Side-chain substitutions in a minibinder directed at ferrous iron transport protein A

Target, ferrous iron transport protein A from a Saprospiraceae bacterium (possibly a single domain): MSIELNRPYIILTIRDHELAARMVALGICPGTEFRMVRSHKYMSTYIIEVQGRQFALRREELDQIMFQ

Starting minibinder, 83 residues: SLEDELEYIEFVIEYLEEILEQREELPEKFELIFFLDVDPDFKISKDKEIRVTKDFSEEEWRNIIKYLKKIRDIIREELEREQ

Here is the predicted structure of the unmutated complex.
């Protein structure tokens, strides 16, 4: 599934326990809205924005975030 | 993997250089957060958090980029050694 730039998505769950703990410590949890700010075709890194803050995530980290 | 970490660091460097060029256009409370899995001192350091904000000076931005490029080069050398 491809993620559109600057479209709001809602986090449903974060499958990886270490990632979930890290994200919760930053205020990012189920029900939180995020947007994709930048992605590279064929690259493994993404910039997302949550509540005005930007995060650089690895593809395997983004893959653990289920959203709608 | 070291290859995945290299791709991550190269992307973050590129992004930081891009937004530094347009620093004046960033929101007043801009913040970029990323995590490193590799320490330049050859110690495995998991979850090293780096935050870059708009109130950093241009020199501080450039120092962060230099630090990342040092890590990038260390990883490149290690990958070449493994081939």
């Amino acid at each position: 599934m491809s993620i559109e730039l600057n479209r709001p998505y809602i986090i449903l769950t974060i499958r990886d326990h270490e990632l979930a703990a890290r994200m919760v410590a930053l205020g990012i949890c189920p029900g939180t809205e995020f947007r994709m700010v930048r992605s590279h075709k064929y690259m493994s890194t993404y910039i997302i924005e949550v509540q005005g803050r930007q995060f650089a995530l690895r593809r395997e980290e983004l893959d653990q975030i289920m959203f709608q | 993997s070291l290859e995945d970490e290299l791709e991550y660091i190269e992307f973050v460097i590129e992004y930081l250089e891009e937004i530094l060029e347009q620093r004046e256009e960033l929101p007043e409370k801009f913040e970029l957060i990323f995590f490193l899995d590799v320490d330049p001192d050859f110690k495995i350091s998991k979850d090293k958090e780096i935050r870059v904000t708009k109130d950093f000076s241009e020199e501080e931005w450039r120092n962060i980029i230099k630090y990342l490029k040092k890590i990038r080069d260390i990883i490149r050398e290690e990958l070449e050694r493994e081939q």

The site centred on the target strand running from R53 to R58. The binder's first strand paired with it through backbone hydrogen bonds to Q54 and A56, while its first helix lay across target T45, I47 and A56. Around this patch, target R22, R38 and R58 formed salt bridges with acidic binder residues. All structures and outcomes described here were predicted by computation, and none was tested experimentally. Each variant was built on the working design, the best binder up to that point, and substitutions always refer to binder positions.

The first variant was E7→D + Y8→R + I33→L. In the helix, E7 had hydrogen-bonded to target S44, and Y8 had rested against T45, A56, L57 and R58 while bonding to the A56 backbone. Strand residue I33 had paired with target Q54 and A56 and touched F55. When introduced into the starting binder, these substitutions greatly impaired predicted binding. L33 preserved the pairing, but D7 hardly reached S44. R8 kept the A56 bond yet lost most of the ring's packing and brought positive charge beside target R58, a plausible source of the penalty.

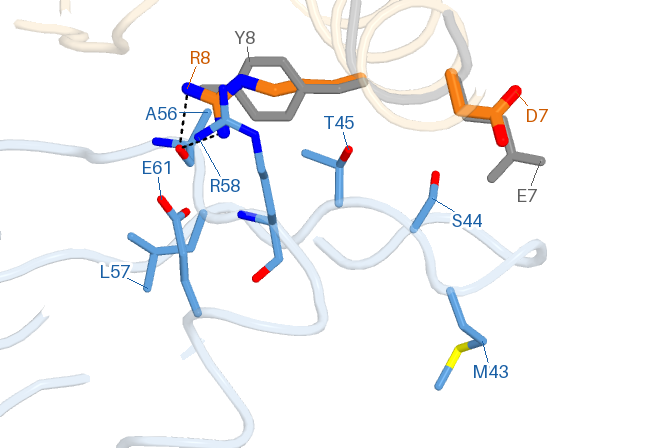
Y8→R and E7→D near target S44, T45, A56 and R58, with old side chains in gray, new ones in orange and target residues in blue. Throughout, dashed lines are the polar contacts of just the one model drawn; only those that persist from model to model count as bonds in the text.

E5→D + D37→E + K46→F altered two salt-bridge partners of target R58, helix residue E5 and loop residue D37, along with a loop lysine that had no lasting target contact. The combination appeared detrimental to modelled binding. D5 retained its bridge, whereas E37 paired with target R22 instead and lay near a like charge. Poorer charge compensation around R58 may have contributed.

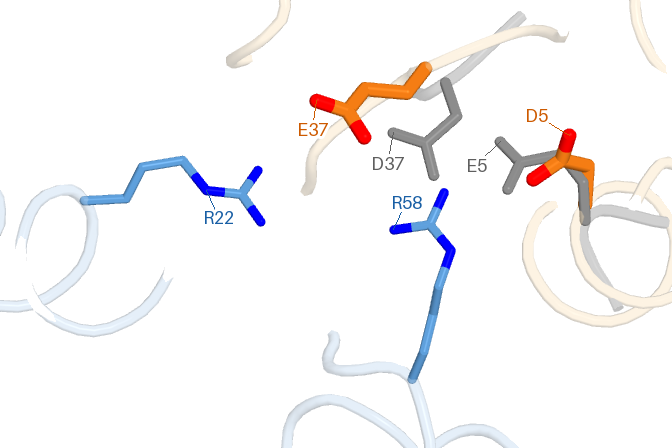
D37→E and E5→D with target R22 and R58.

In E7→L + F34→R + K46→R, the replaced glutamate had bonded to target S44, strand residue F34 had grazed A56, and K46 had lacked a regular partner. Upon these substitutions, the complex was predicted to form far less readily. L7 lay against target M43, and R34 touched E61 and made a backbone hydrogen bond to R58. The binder shifted, and I33 lost its backbone bonds to target Q54 and A56, a loss that the new contacts probably could not repay.

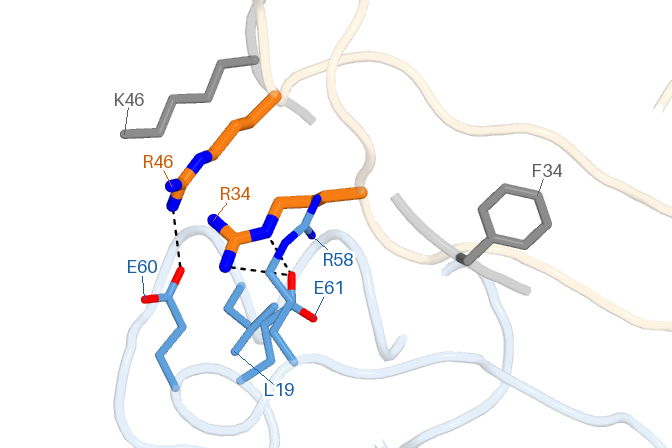
F34→R and K46→R with target L19, R58, E60 and E61, the old binder superimposed on the new pose.

Y8→W + Y15→L + L32→T changed the tyrosine lying over target T45 and A56, a second helix tyrosine that contacted R38 and I47 and bonded to Q54, and a strand leucine set against Q54 and F55. Relative to the working design, the computed result was far worse. The binder could not be placed reliably, so contacts offered no explanation.

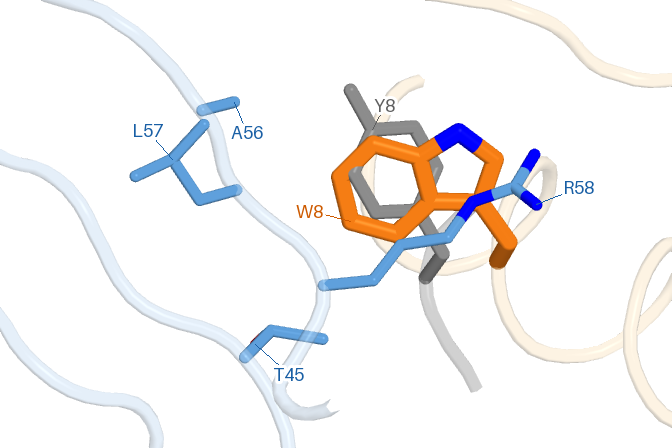
Y8→W with target T45, A56, L57 and R58.

E7→D + F34→Y shortened the partner of target S44 and added a hydroxyl to the ring near A56. The predicted binding outlook was negative. D7 only brushed target M43 and T45, and Y34 remained marginal. As in the first variant, aspartate seemed too short to hold the S44 hydrogen bond, although its effect was not isolated.

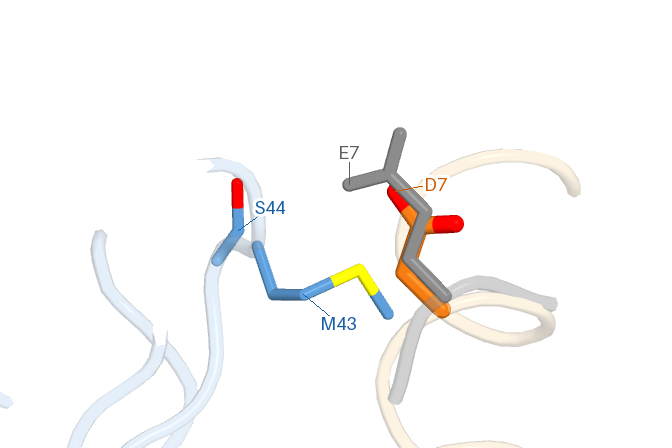
E7→D with target M43 and S44.

Y8→I + L36→F + K46→L replaced the tyrosine bonded to target A56, a strand leucine at the edge of R58, and the unengaged loop lysine. The predicted outcome was a large loss of affinity. I8 still touched target T45, A56 and R58 but gave up L57 and the hydrogen bond, while F36 added little. Binder E7 gained contacts with M43 and S44, but D37 lost its R58 bridge. A short, branched side chain probably covered this surface less well than a ring.

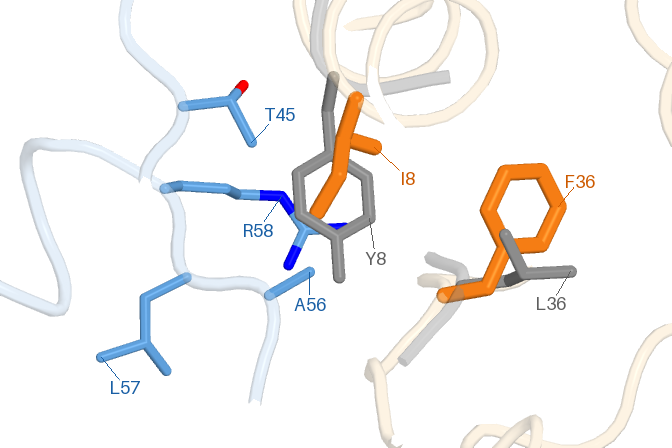
Y8→I and L36→F with target T45, A56, L57 and R58.

F11→G + V12→L, again made on the starting sequence, altered adjacent helix positions. F11 had lain against target R38, H40, T45 and I47, and V12 had scarcely reached A56. When introduced together, the substitutions improved predicted binding, and this variant became the working design. G11 made only faint contact with target T45, but L12 packed against it and the backbone of binder Y8 gained a hydrogen bond to it. Although glycine usually destabilizes helices, removing the ring may have let this one settle more closely onto the sheet.

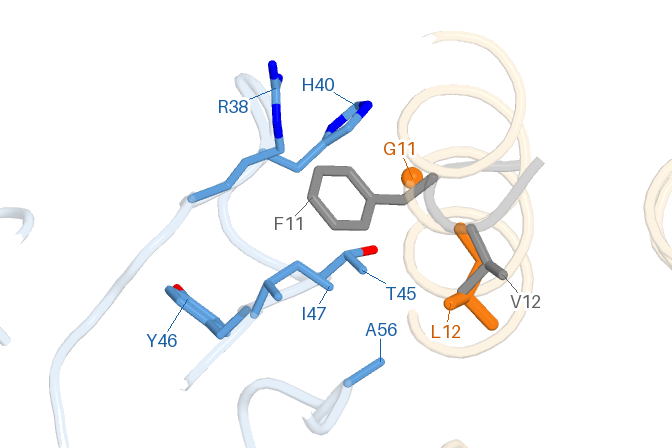
F11→G and V12→L with target R38, H40, T45, I47 and A56.

Y8→F + K70→E removed the hydroxyl bonded to the target A56 backbone and reversed a charge in the second helix that had no steady partner on the target. The pair appeared inconsequential for modelled binding and was not retained. F8 kept the tyrosine's packing and its backbone bond to T45, suggesting that the ring mattered more than the hydroxyl.

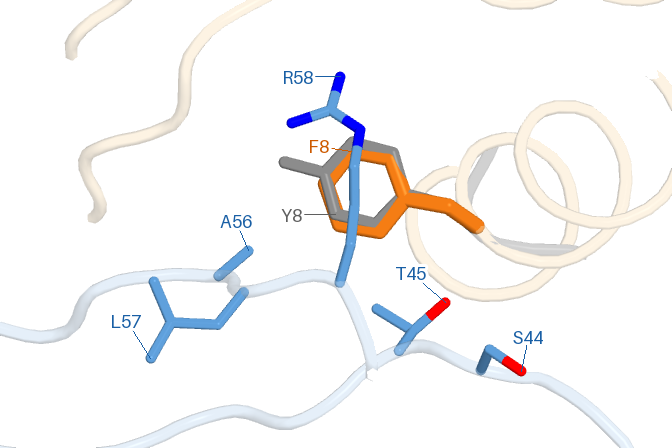
Y8→F with target T45, A56, L57 and R58.

Y8→F + G11→F removed the same hydroxyl and restored the ring where glycine had skimmed target T45. Upon this change, the modelled complex formed less readily. F11 regained target R38, H40, T45 and I47, but F8 lacked the backbone bond to T45. Because F8 had been tolerated in the preceding variant, bulk at position 11 was the likelier cause, despite the contacts it added.

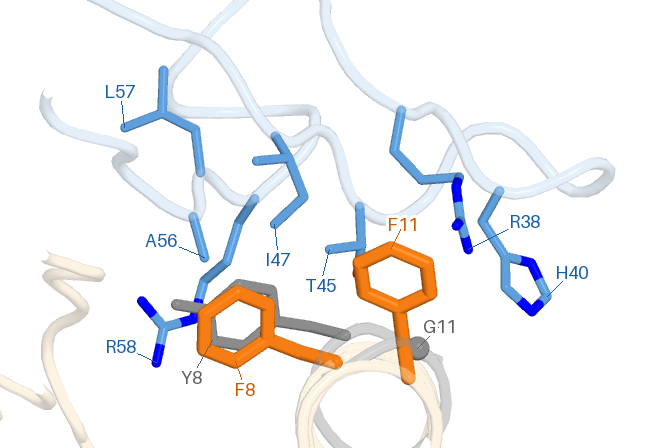
Y8→F and G11→F with target R38, H40, T45, I47 and A56.

E5→A + L12→F + F30→Q changed the glutamate bridged to target R58, the leucine against T45, and a loop phenylalanine resting on Q54. The computed outlook for binding was strongly negative. No dependable arrangement of the complex emerged, and the loss could not be traced to a particular contact.

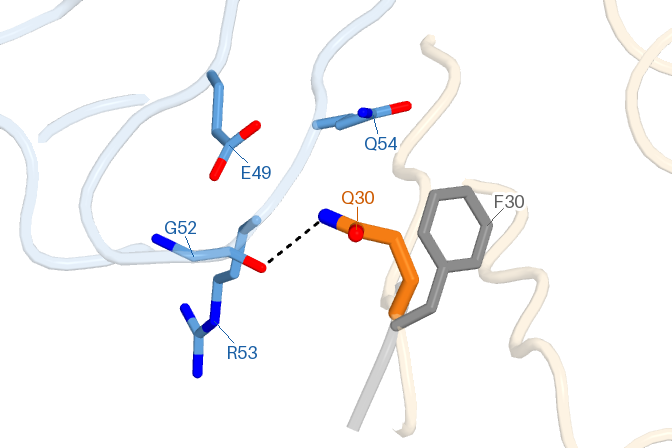
F30→Q with target E49, G52, R53 and Q54.

In Y8→H + L12→D + L36→E, the tyrosine had spanned target T45, A56, L57 and R58, while the leucines had met T45 and, faintly, R58, respectively. The predicted outcome was a loss of affinity. H8 made hydrogen bonds with target M43, S44 and T45 but left A56, D12 made only glancing contacts, and E36 stayed peripheral. Binder D47 also lost its bridge to target R22. The new polar bonds perhaps failed to offset placing a carboxylate where leucine had packed.

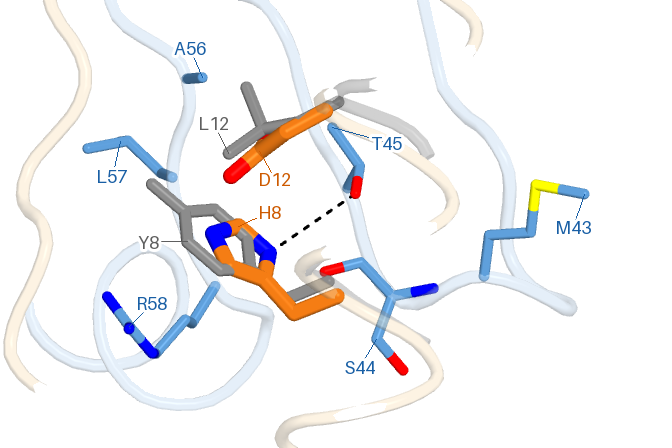
Y8→H and L12→D with target M43, S44, T45 and A56.

F30→W + D47→S + T53→R involved the loop ring on target Q54, the loop aspartate bridged to R22, and a second-strand threonine without sustained target contact. When introduced into the binder, the set improved predicted binding and was carried forward. W30 both packed against Q54 and hydrogen-bonded to it, S47 held R22 through a hydrogen bond, and binder L32 gained contact with target I47. The new arginine found no steady partner. The indole's broad face and NH donor offered a plausible reason, but no variant separated the three substitutions.

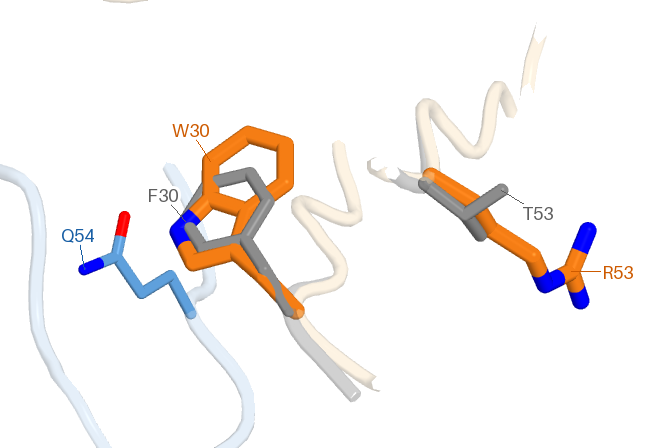
F30→W and T53→R with target Q54.

L12→F + Y15→F + E18→R ran along the helix, where L12 had touched target T45, Y15 had contacted R38, I47 and Q54, and E18 had bridged to R38. The set appeared highly detrimental to computed binding. Both phenylalanines packed against the target, but F15 could not bond to Q54, and R18 faced the like charge of R38. Binder E14 also lost its R38 bridge, and E7 and Y8 lost bonds to T45 and A56, respectively. Repulsion and added bulk may together have unsettled the helix.

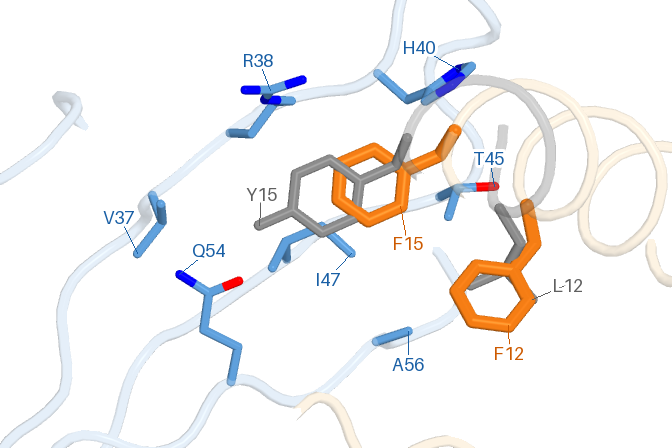
Y15→F and L12→F with target R38, T45, I47, Q54 and A56.

E31→N + F35→W + R51→K lay in the binder's strands. E31 had paired with the target Q54 backbone, F35 had contacted R22 and L26, and R51 had sat near target R53. Upon substitution, the complex was predicted to form about as readily, and the working design was kept. N31 preserved the pairing and touched target R53, W35 additionally reached F55, and K51 withdrew from the like charge. These gains may have been offset as binder E7 and L12 lost contacts with T45.

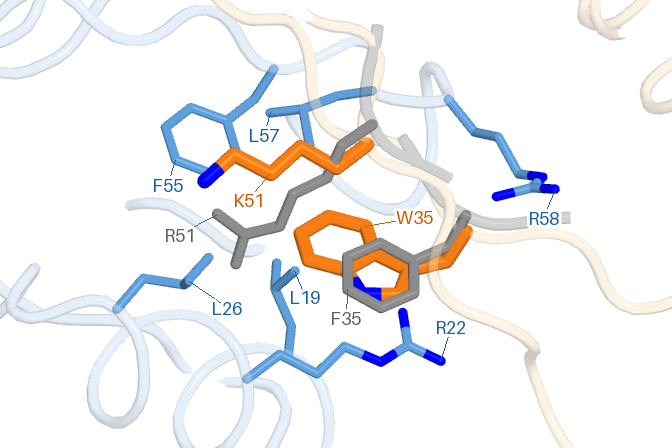
F35→W and R51→K with target R22, L26, F55 and R58.

E5→Y + L32→K replaced an acidic partner of target R58 and the leucine nestled against I47, Q54 and F55. Compared with the working design, predicted binding was much worse. The binder's position was too uncertain for contacts to be read, although losing a salt bridge and putting charge in a largely nonpolar contact could both have been costly.

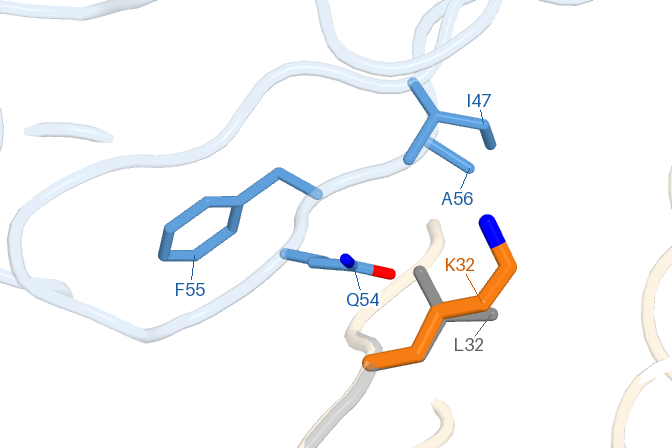
L32→K with target I47, Q54, F55 and A56.

D4→K + K46→V + E82→Q reversed a helix charge near target E60 and changed loop and second-helix residues that had no persistent target contact. The predicted outlook was neutral, and the variant was not adopted. K4 removed the like-charge pairing but hardly reached E60, suggesting that this edge of the interface contributed little.

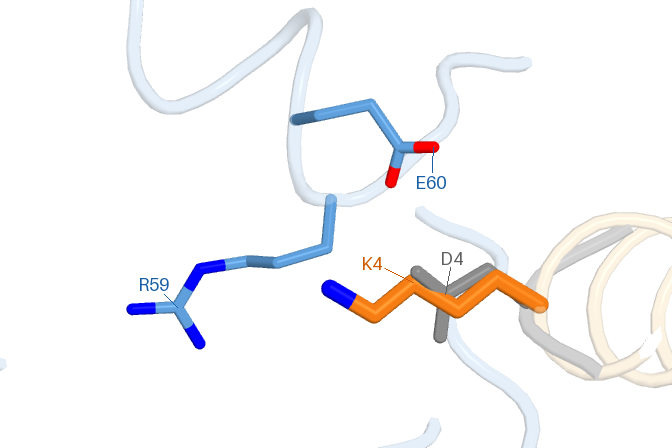
D4→K with target R59 and E60.

In W30→A + E31→H + F35→S, the first two residues had engaged target Q54, through side chain and backbone respectively, and F35 had lain against R22 and L26. The predicted outcome was a large drop in affinity. H31 kept the pairing and S35 hydrogen-bonded to target R58, but the packing of both aromatic rings vanished, probably accounting for much of the loss. The bonds from binder Y8 to A56 and from S47 to R22 also disappeared.

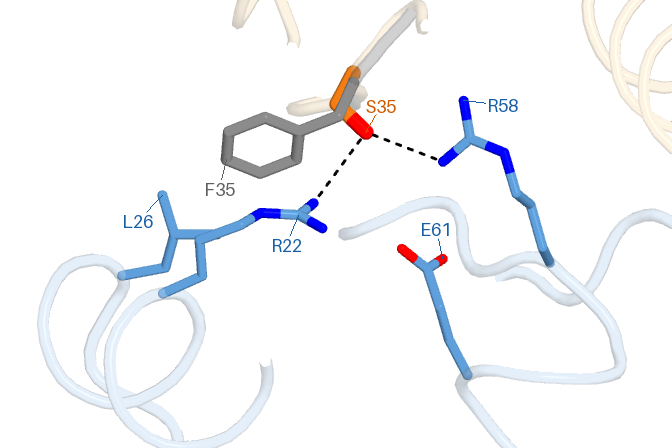
F35→S with target R22, L26, R58 and E61.

The best design overall carried F11→G + V12→L + F30→W + D47→S + T53→R. It was predicted to bind far better than the starting binder, with a confidently modelled interface.

Final sequence: SLEDELEYIEGLIEYLEEILEQREELPEKWELIFFLDVDPDFKISKSKEIRVRKDFSEEEWRNIIKYLKKIRDIIREELEREQ

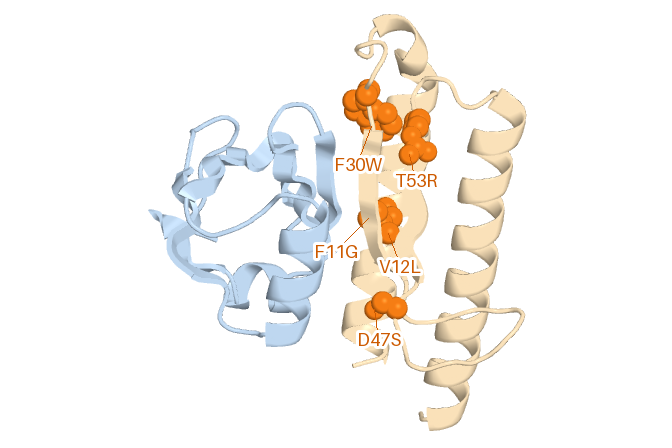
The final complex, with the target in pale blue, the binder in pale orange and side chains that differ from the start as orange spheres.

The predictions favored a binder that paired residues 31 and 33 with the backbone of target Q54 and A56 and surrounded that pairing with nonpolar packing. The preferred side chains were an aromatic at 30 against Q54 (tryptophan in the best design), leucine at 32 against I47 and F55, and phenylalanine or tryptophan at 35 against R22 and L26. On the helix, they were tyrosine or phenylalanine at 8, glycine at 11 together with leucine at 12 over target T45, and tyrosine at 15. Binder E7 reached target S44, while E5 and D37 complemented R58, and E14 and E18 complemented R38.

Because substitutions were made in groups, these individual preferences remained inferences. The predictions argued against positive charge beside target R38 or R58, phenylalanine at binder positions 11 or 12, charge at 12 or 32, a shorter acid at 7, and removal of the rings at 8, 30 and 35. Positions 4, 70 and 82 seemed permissive. Additional contacts were not favored when they came at the expense of the strand pairing or the helix's close fit against target T45.